The target is an aryl-sulfate sulfotransferase from an Alphaproteobacteria bacterium.

Target sequence: MPGPIKRSVTLSGHRTSISLEADFWAALQDIAAKQQQSVSTLITEIDRQRSLGDDQTPGLSSAIRLFVLHYYRNRVEDHSQDPDRQFMRNDQGN

Starting binder sequence: EEEEEEEEEEFEERLIAVLSKMSIEDLVTIMLVLLRLLKENPGDKEVVKIINKFISAVQKVYSRKAKAAAKAKSKKKKQ

Structure prediction before any mutation:
């Protein structure tokens, strides 16, 4: 059973140490590639979204694991037509 | 004749109850297995639908435990 792997990542100009299992690192790389951004940029966004909630937030590694699982779950249930433009919310018939 | 929707909600609730007894480390292991299954079976909609029910339950339990762990860590610093 693979344990977490520690890697340094630059977040907003600061190096941060993150520990994640190999499959989660690979998933982050795949997601970042599909969204045409670096892994560090993706993690920065996850960290930012994590901080927007209440004071009761999970740690960064936990937030990343949740994000990855949520990403793959949502791609199956709600496949977007335009992955790079879906944030503009093209809502024709709500 | 068949109440599949009602049984699916009961199944998720039973999953949450069982998962809630597990450690964070065990839940991470379950998340890894589910992630692998999703990546290995992207075209099998029946398998993916079942896996997503497990993911829904695991996400809820893991999120709760991870938040509780972060809060408990804060409390210890005040001592």

All structures and binding effects here are computed, not measured.

Problem: Is the binder variant V28Q, A66V predicted to weaken or strengthen association with the target?

Solution: It is predicted to weaken it. In helix 2, Val28 rests against the target's Glu21 and Arg65; glutamine hydrogen-bonds to Arg65 but loses Glu21. In helix 3, Val66 fits more closely than alanine against the target's Pro58 and Ser62. The lost packing may outweigh these gains, though neither swap is tested alone.

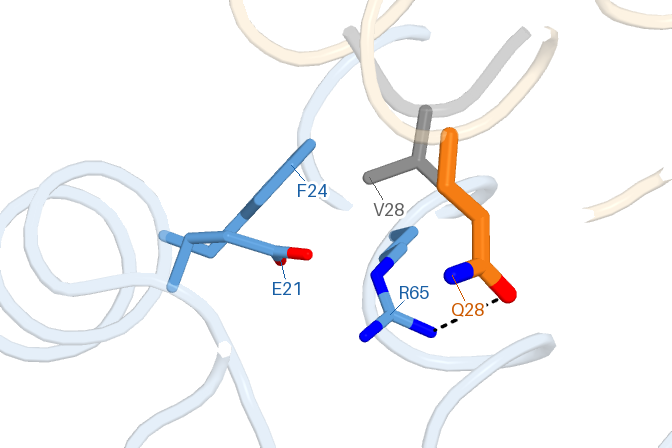
V28Q, with the old side chain in gray, the new in orange, and target Glu21, Phe24 and Arg65 in blue. In every panel, a dashed line is a polar contact in that particular model; the text goes by what most predictions agree on, which may be fewer bonds.

Problem: Would R36Y, Y62D be preferred over the parent, the best design so far?

Solution: No, the parent is predicted to bind far better, and the variant finds no reliable placement. The swaps remove Arg36's salt bridge to target Asp23 and Tyr62's ring, which lies against target Ser62 and Leu66 while the residue hydrogen-bonds to Ser62 and Arg65. Either loss could be responsible.

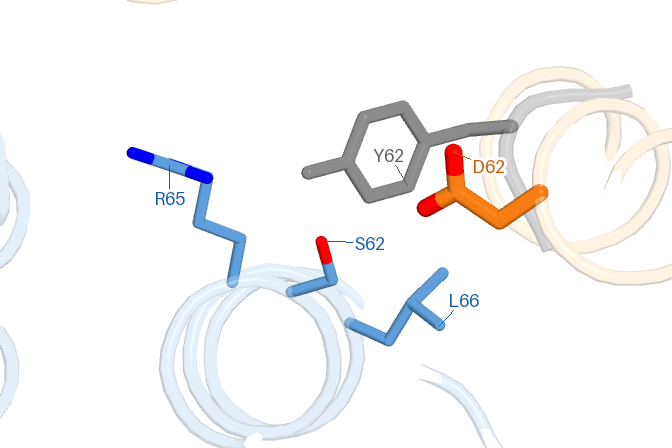
Y62D laid onto the parent's pose, with target Ser62, Arg65 and Leu66.

Problem: Is L32F, K67G bad news for predicted binding?

Solution: Yes, predicted binding suffers badly, and the model cannot settle on a complex. Phenylalanine may be too bulky for Leu32's place against target Glu21 and Phe24. Glycine gives up Lys67's contact with target Thr57 and Pro58, and tends to destabilize helices.

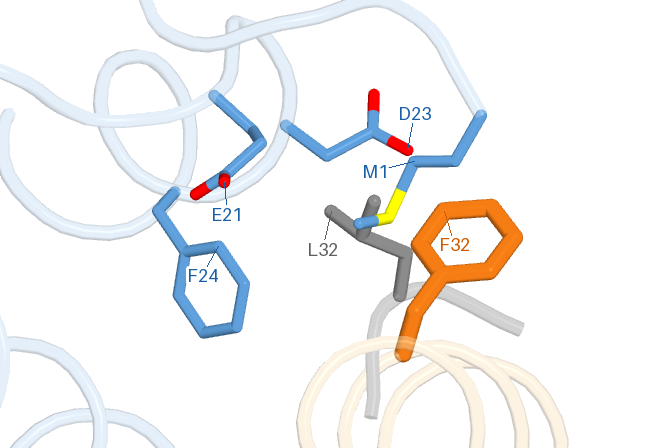
L32F beside target Met1, Glu21, Asp23 and Phe24.

Problem: Is I55D, K71Y predicted to bind less well than the parent?

Solution: Yes, weaker binding is predicted. Aspartate trades Ile55's packing against target Leu69 and Arg73 for a hydrogen bond to His70, and the binder's Met31 also loses Leu69. Lys71 only grazes target Gln56, and tyrosine makes no lasting contact, so the charge replacing a hydrophobic side chain at 55 is the likelier cause.

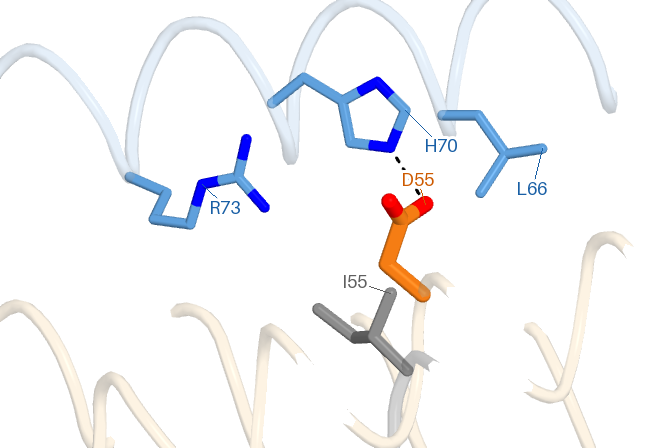
I55D, with the old binder laid onto the new pose, near target Leu66, His70 and Arg73.

Problem: What is L32I, S74K expected to do to binding?

Solution: It is predicted to enhance it, and this variant becomes the parent. Ile32 keeps leucine's contacts with target Glu21 and Phe24 and adds Met1 and Asp23. Neither serine nor lysine at 74 holds on to the target, so isoleucine's differently branched shape plausibly supplies the gain.

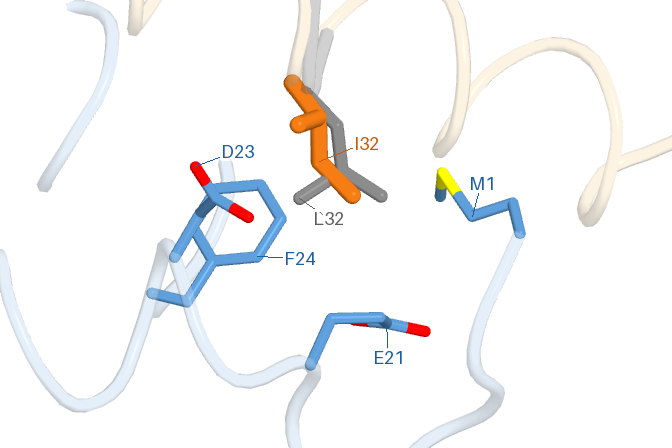
L32I among target Met1, Glu21, Asp23 and Phe24.

Problem: Does L35D, L38D leave predicted binding unchanged?

Solution: No, predicted binding falls sharply, with no dependable binding arrangement. Leu35 sits among the target's Asp23, Phe24, Val68 and Tyr72, and Leu38 leans on its Tyr72 and Arg73. Burying carboxylates on this largely nonpolar surface probably costs too much, especially beside the negative Asp23.

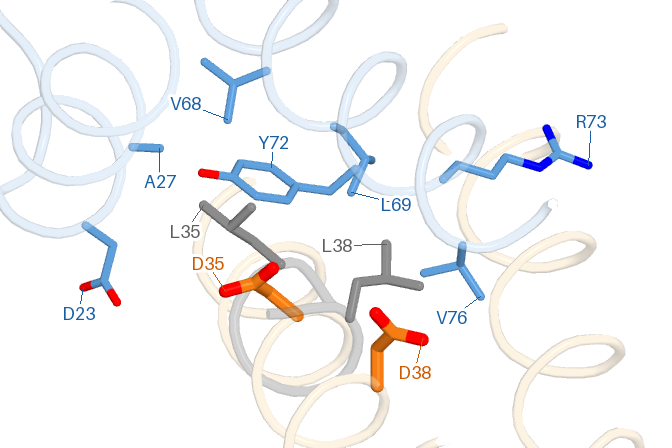
L35D and L38D laid onto the parent's pose, with target Asp23, Val68, Tyr72 and Arg73.

Problem: Does L35I, L38F weaken or strengthen the modelled association?

Solution: It is predicted to weaken it. Ile35 keeps target Phe24 and Tyr72 and gains Leu69, but loses Asp23 and Val68. Phe38 stays on Tyr72 while exchanging Arg73 for Arg75 and Val76. Both swaps remain hydrophobic, suggesting that shape matters too.

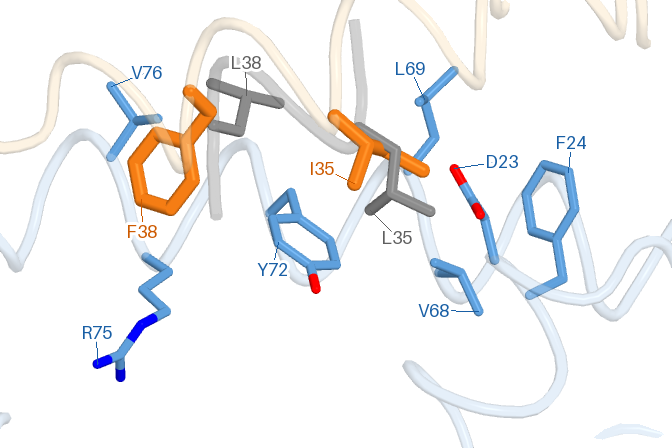
L35I and L38F near target Phe24, Leu69, Tyr72 and Val76.

Problem: Would L38F, K45Y be preferred over the parent for engaging the target?

Solution: No, the parent is expected to bind much better. Phe38 again leaves target Arg73 for Val76, and Tyr45 loses lysine's light touch on Val76. The binder shifts, separating its Met31 from target Leu66 and breaking the hydrogen bond from its Gln59 to Arg73, which may explain the size of the drop.

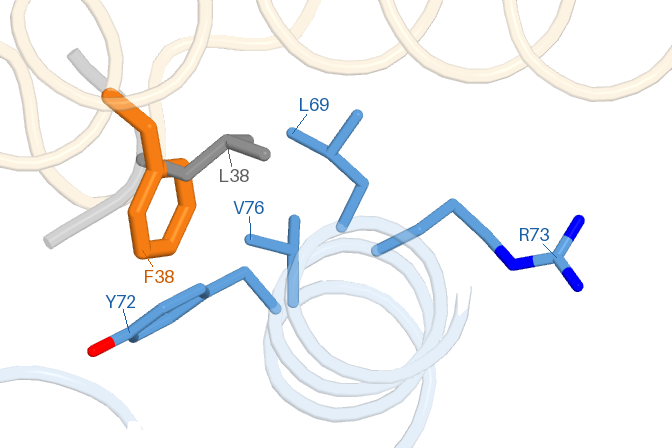
L38F with target Leu69, Tyr72, Arg73 and Val76.

Problem: Does L38F, Q59E spell trouble for modelled binding?

Solution: Yes, computed binding suffers. Glu59 turns glutamine's hydrogen bond with target Arg73 into a salt bridge, but Phe38 no longer touches that arginine and the binder's Asn52 loses its hydrogen bond to it. The charge pair seems insufficient to offset these losses.

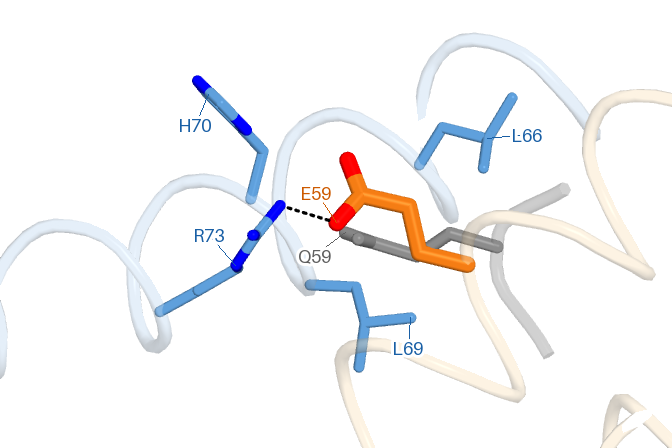
Q59E beside target Leu66, Leu69, His70 and Arg73.

Problem: Should V28L, L38F be expected to bind less well than the parent?

Solution: Yes, much weaker binding is expected. Leu28 keeps target Arg65 but loses Glu21, as glutamine did, hinting that compact valine fits best. Phe38 again exchanges Arg73 for Val76, and the binder's Met31 moves from target Leu66 to Phe24.

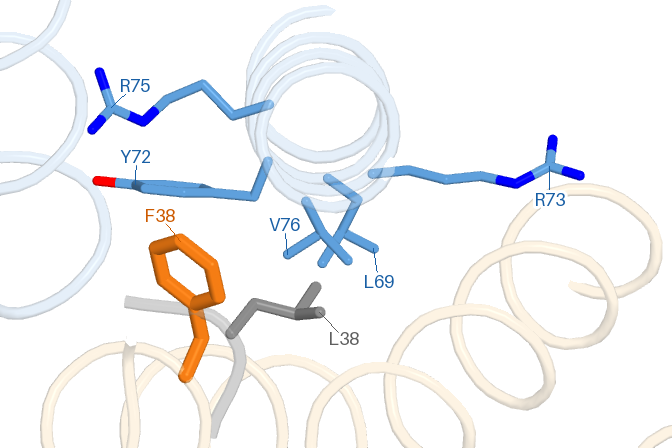
L38F near target Tyr72, Arg73, Arg75 and Val76.

Problem: What is the likely effect of L35Y, R36K?

Solution: It is predicted to diminish binding. Tyr35 keeps leucine's partners, reaches target Ala27 and hydrogen-bonds to the backbone of Asp23, while Lys36 preserves arginine's salt bridge to Asp23. Apart from a broken hydrogen bond between binder Asn52 and target Arg73, the contacts offer little explanation.

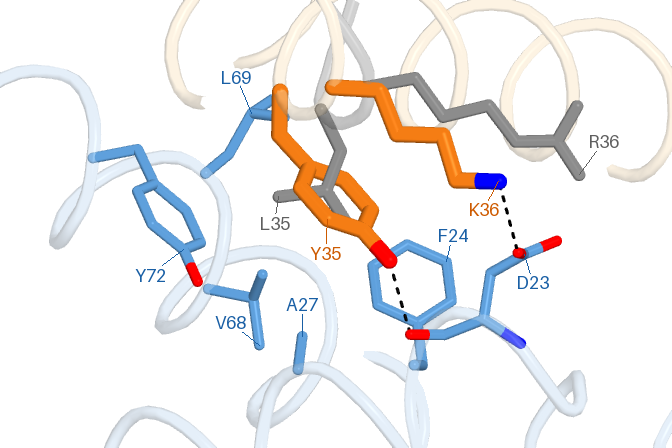
L35Y and R36K with target Asp23, Phe24, Ala27 and Tyr72.

Problem: Does computed binding stay the same with K39Q, Y62L?

Solution: No, predicted binding drops steeply, and the binder's position becomes uncertain. Lys39 lies on target Tyr72 and pairs with Asp30, a salt bridge that neutral glutamine cannot make. Leucine at 62 is hydrophobic but lacks tyrosine's hydroxyl for bonding to target Ser62 and Arg65. Both may matter.

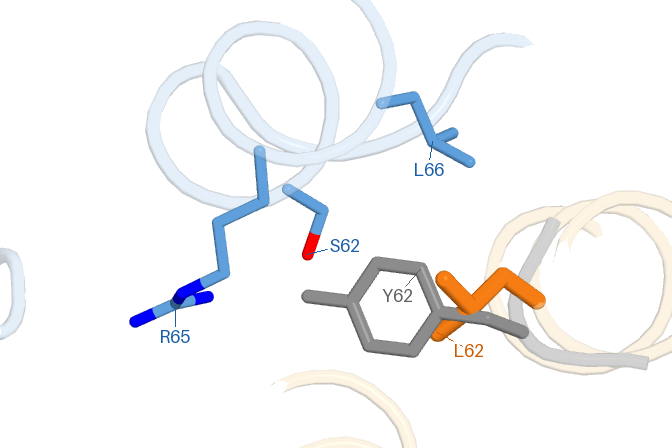
Y62L laid onto the parent's pose, with target Ser62, Arg65 and Leu66.

Problem: Is L35H, S63T predicted to loosen or tighten the association?

Solution: It is predicted to loosen it greatly, leaving no convincing complex. Histidine puts a polar ring where Leu35 meets target Phe24, Val68 and Tyr72. Threonine is a milder change from Ser63, which touches target Leu66, so suspicion falls mainly on position 35.

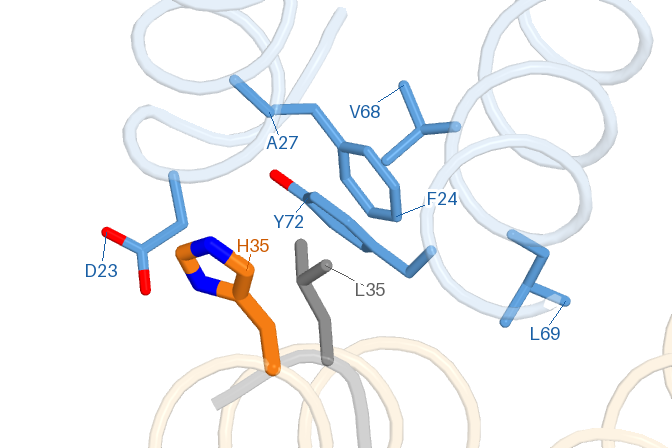
L35H among target Asp23, Phe24, Val68 and Tyr72.

Problem: Would L38Q, Y62K be a better choice than the parent?

Solution: No, the parent is far ahead in predicted binding, and the variant cannot be placed with confidence. Glutamine makes Leu38's contact with target Tyr72 polar, while lysine replaces Tyr62's ring with a positive charge near target Arg65. Both plausibly hurt.

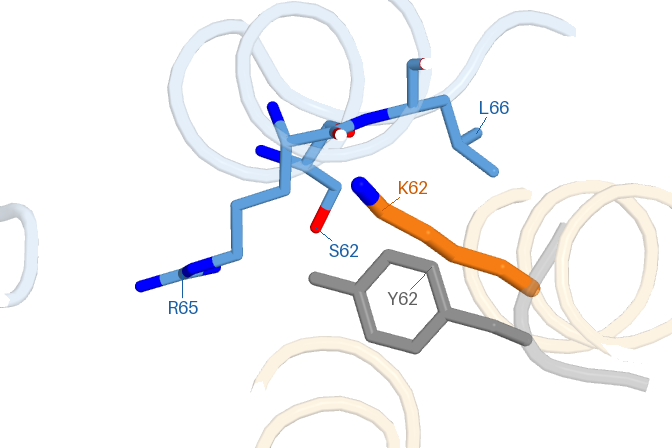
Y62K laid onto the parent's pose, with target Ser62, Arg65 and Leu66.

Problem: Is L35P, K45M bad news for the interaction?

Solution: Yes, modelled binding weakens. Pro35 touches target Leu69 and Tyr72 but gives up Asp23, Phe24 and Val68, and the binder shifts, perhaps because proline strains helix 2. Met45 merely brushes target Ser80 instead of Val76.

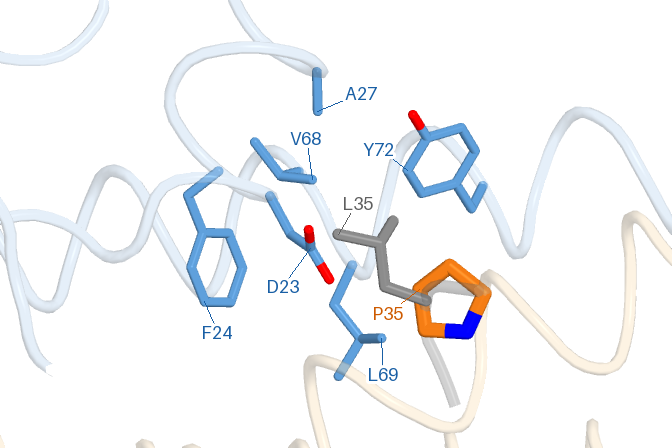
L35P near target Phe24, Val68, Leu69 and Tyr72.

Problem: Is weaker binding predicted for T29E, G43I?

Solution: No, comparable binding is predicted, and the parent stays. Glu29 loses threonine's contact with target Met1, while Ile43, in a binder loop, settles against target Val76, which glycine hardly reaches. The effects may cancel, or both may be small.

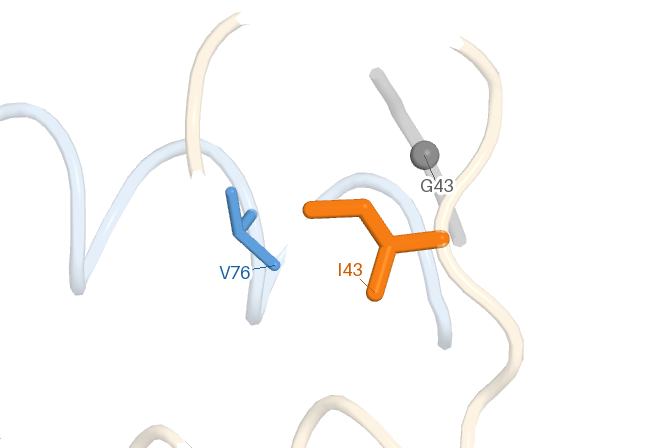
G43I beside target Val76, with the old binder laid onto the new pose.

Problem: What is K45Y, S63L expected to do to binding?

Solution: It is predicted to enhance it, making this the new parent. Leu63 keeps serine's contact with target Leu66 and also reaches Pro58, both natural partners for a nonpolar side chain. Tyr45 only skims target Val76 and Glu77, and earlier accompanied a large drop alongside L38F, so Leu63 is the likelier contributor.

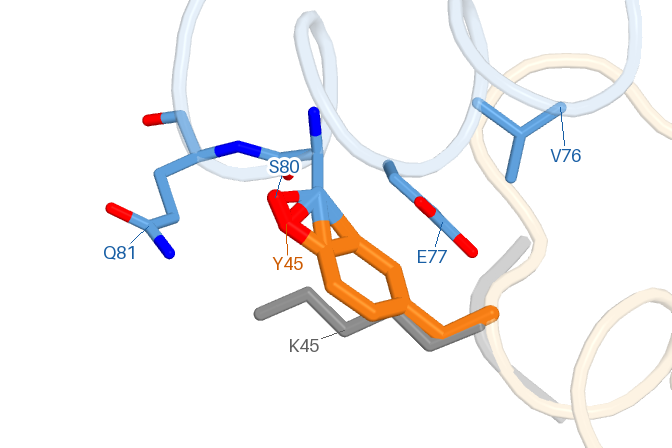
K45Y near target Val76, Glu77, Ser80 and Gln81.

Problem: On this new parent, does L38F, Q59E leave predicted binding unchanged?

Solution: No, predicted binding goes down. Glu59 again forms a salt bridge with target Arg73, but trades Leu66 for His70. Phe38 leaves Arg73 for Val76, and the binder's Met31 and Leu35 lose target Leu66 and Asp23, respectively. Every variant containing L38F fares worse, which implicates it, although it never appears alone.

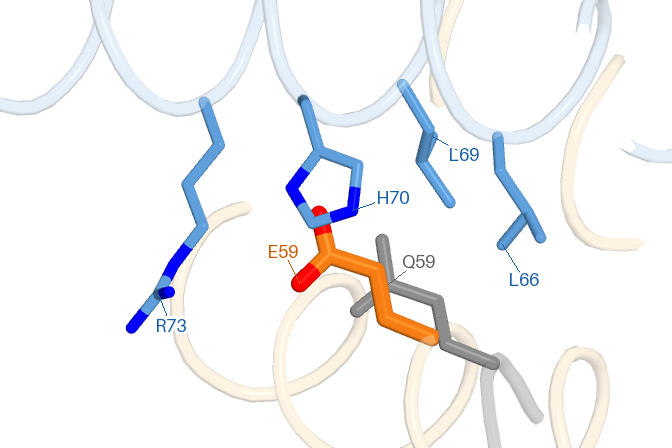
Q59E with target Leu66, Leu69, His70 and Arg73.

The best design carries L32I, K45Y, S63L and S74K. It is predicted to bind far better than the starting binder, with a confidently modelled interface.

Final binder sequence: EEEEEEEEEEFEERLIAVLSKMSIEDLVTIMIVLLRLLKENPGDYEVVKIINKFISAVQKVYLRKAKAAAKAKKKKKKQ

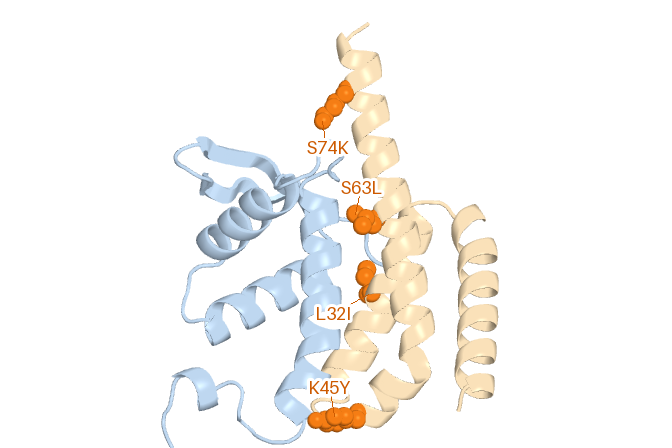
The final complex, with the target pale blue, the binder pale orange and side chains changed from the start as orange spheres.

The predictions favor closely fitted aliphatic side chains along binder helix 2: Val28 against target Glu21 and Arg65, Met31 on Leu66 and Leu69, Ile32 by Met1 and Phe24, Leu35 among Phe24, Val68 and Tyr72, and Leu38 on Tyr72 and Arg73. Positive charge at 36 complements target Asp23, and Lys39 lies on Tyr72.

Along helix 3, they favor hydrophobic Ile55 on target Leu69, neutral hydrogen-bonding Asn52 and Gln59 at Arg73, Tyr62's ring and hydroxyl by Ser62, Arg65 and Leu66, and Leu63 and Lys67 against Pro58.

They disfavor larger side chains at 28, phenylalanine at 32 or 38, charged or polar groups at 35, 38 and 55, proline at 35, and any tested replacement of Tyr62. These preferences are inferred from paired swaps, but they suggest that an added hydrogen bond or salt bridge seldom repays disturbed packing on this target.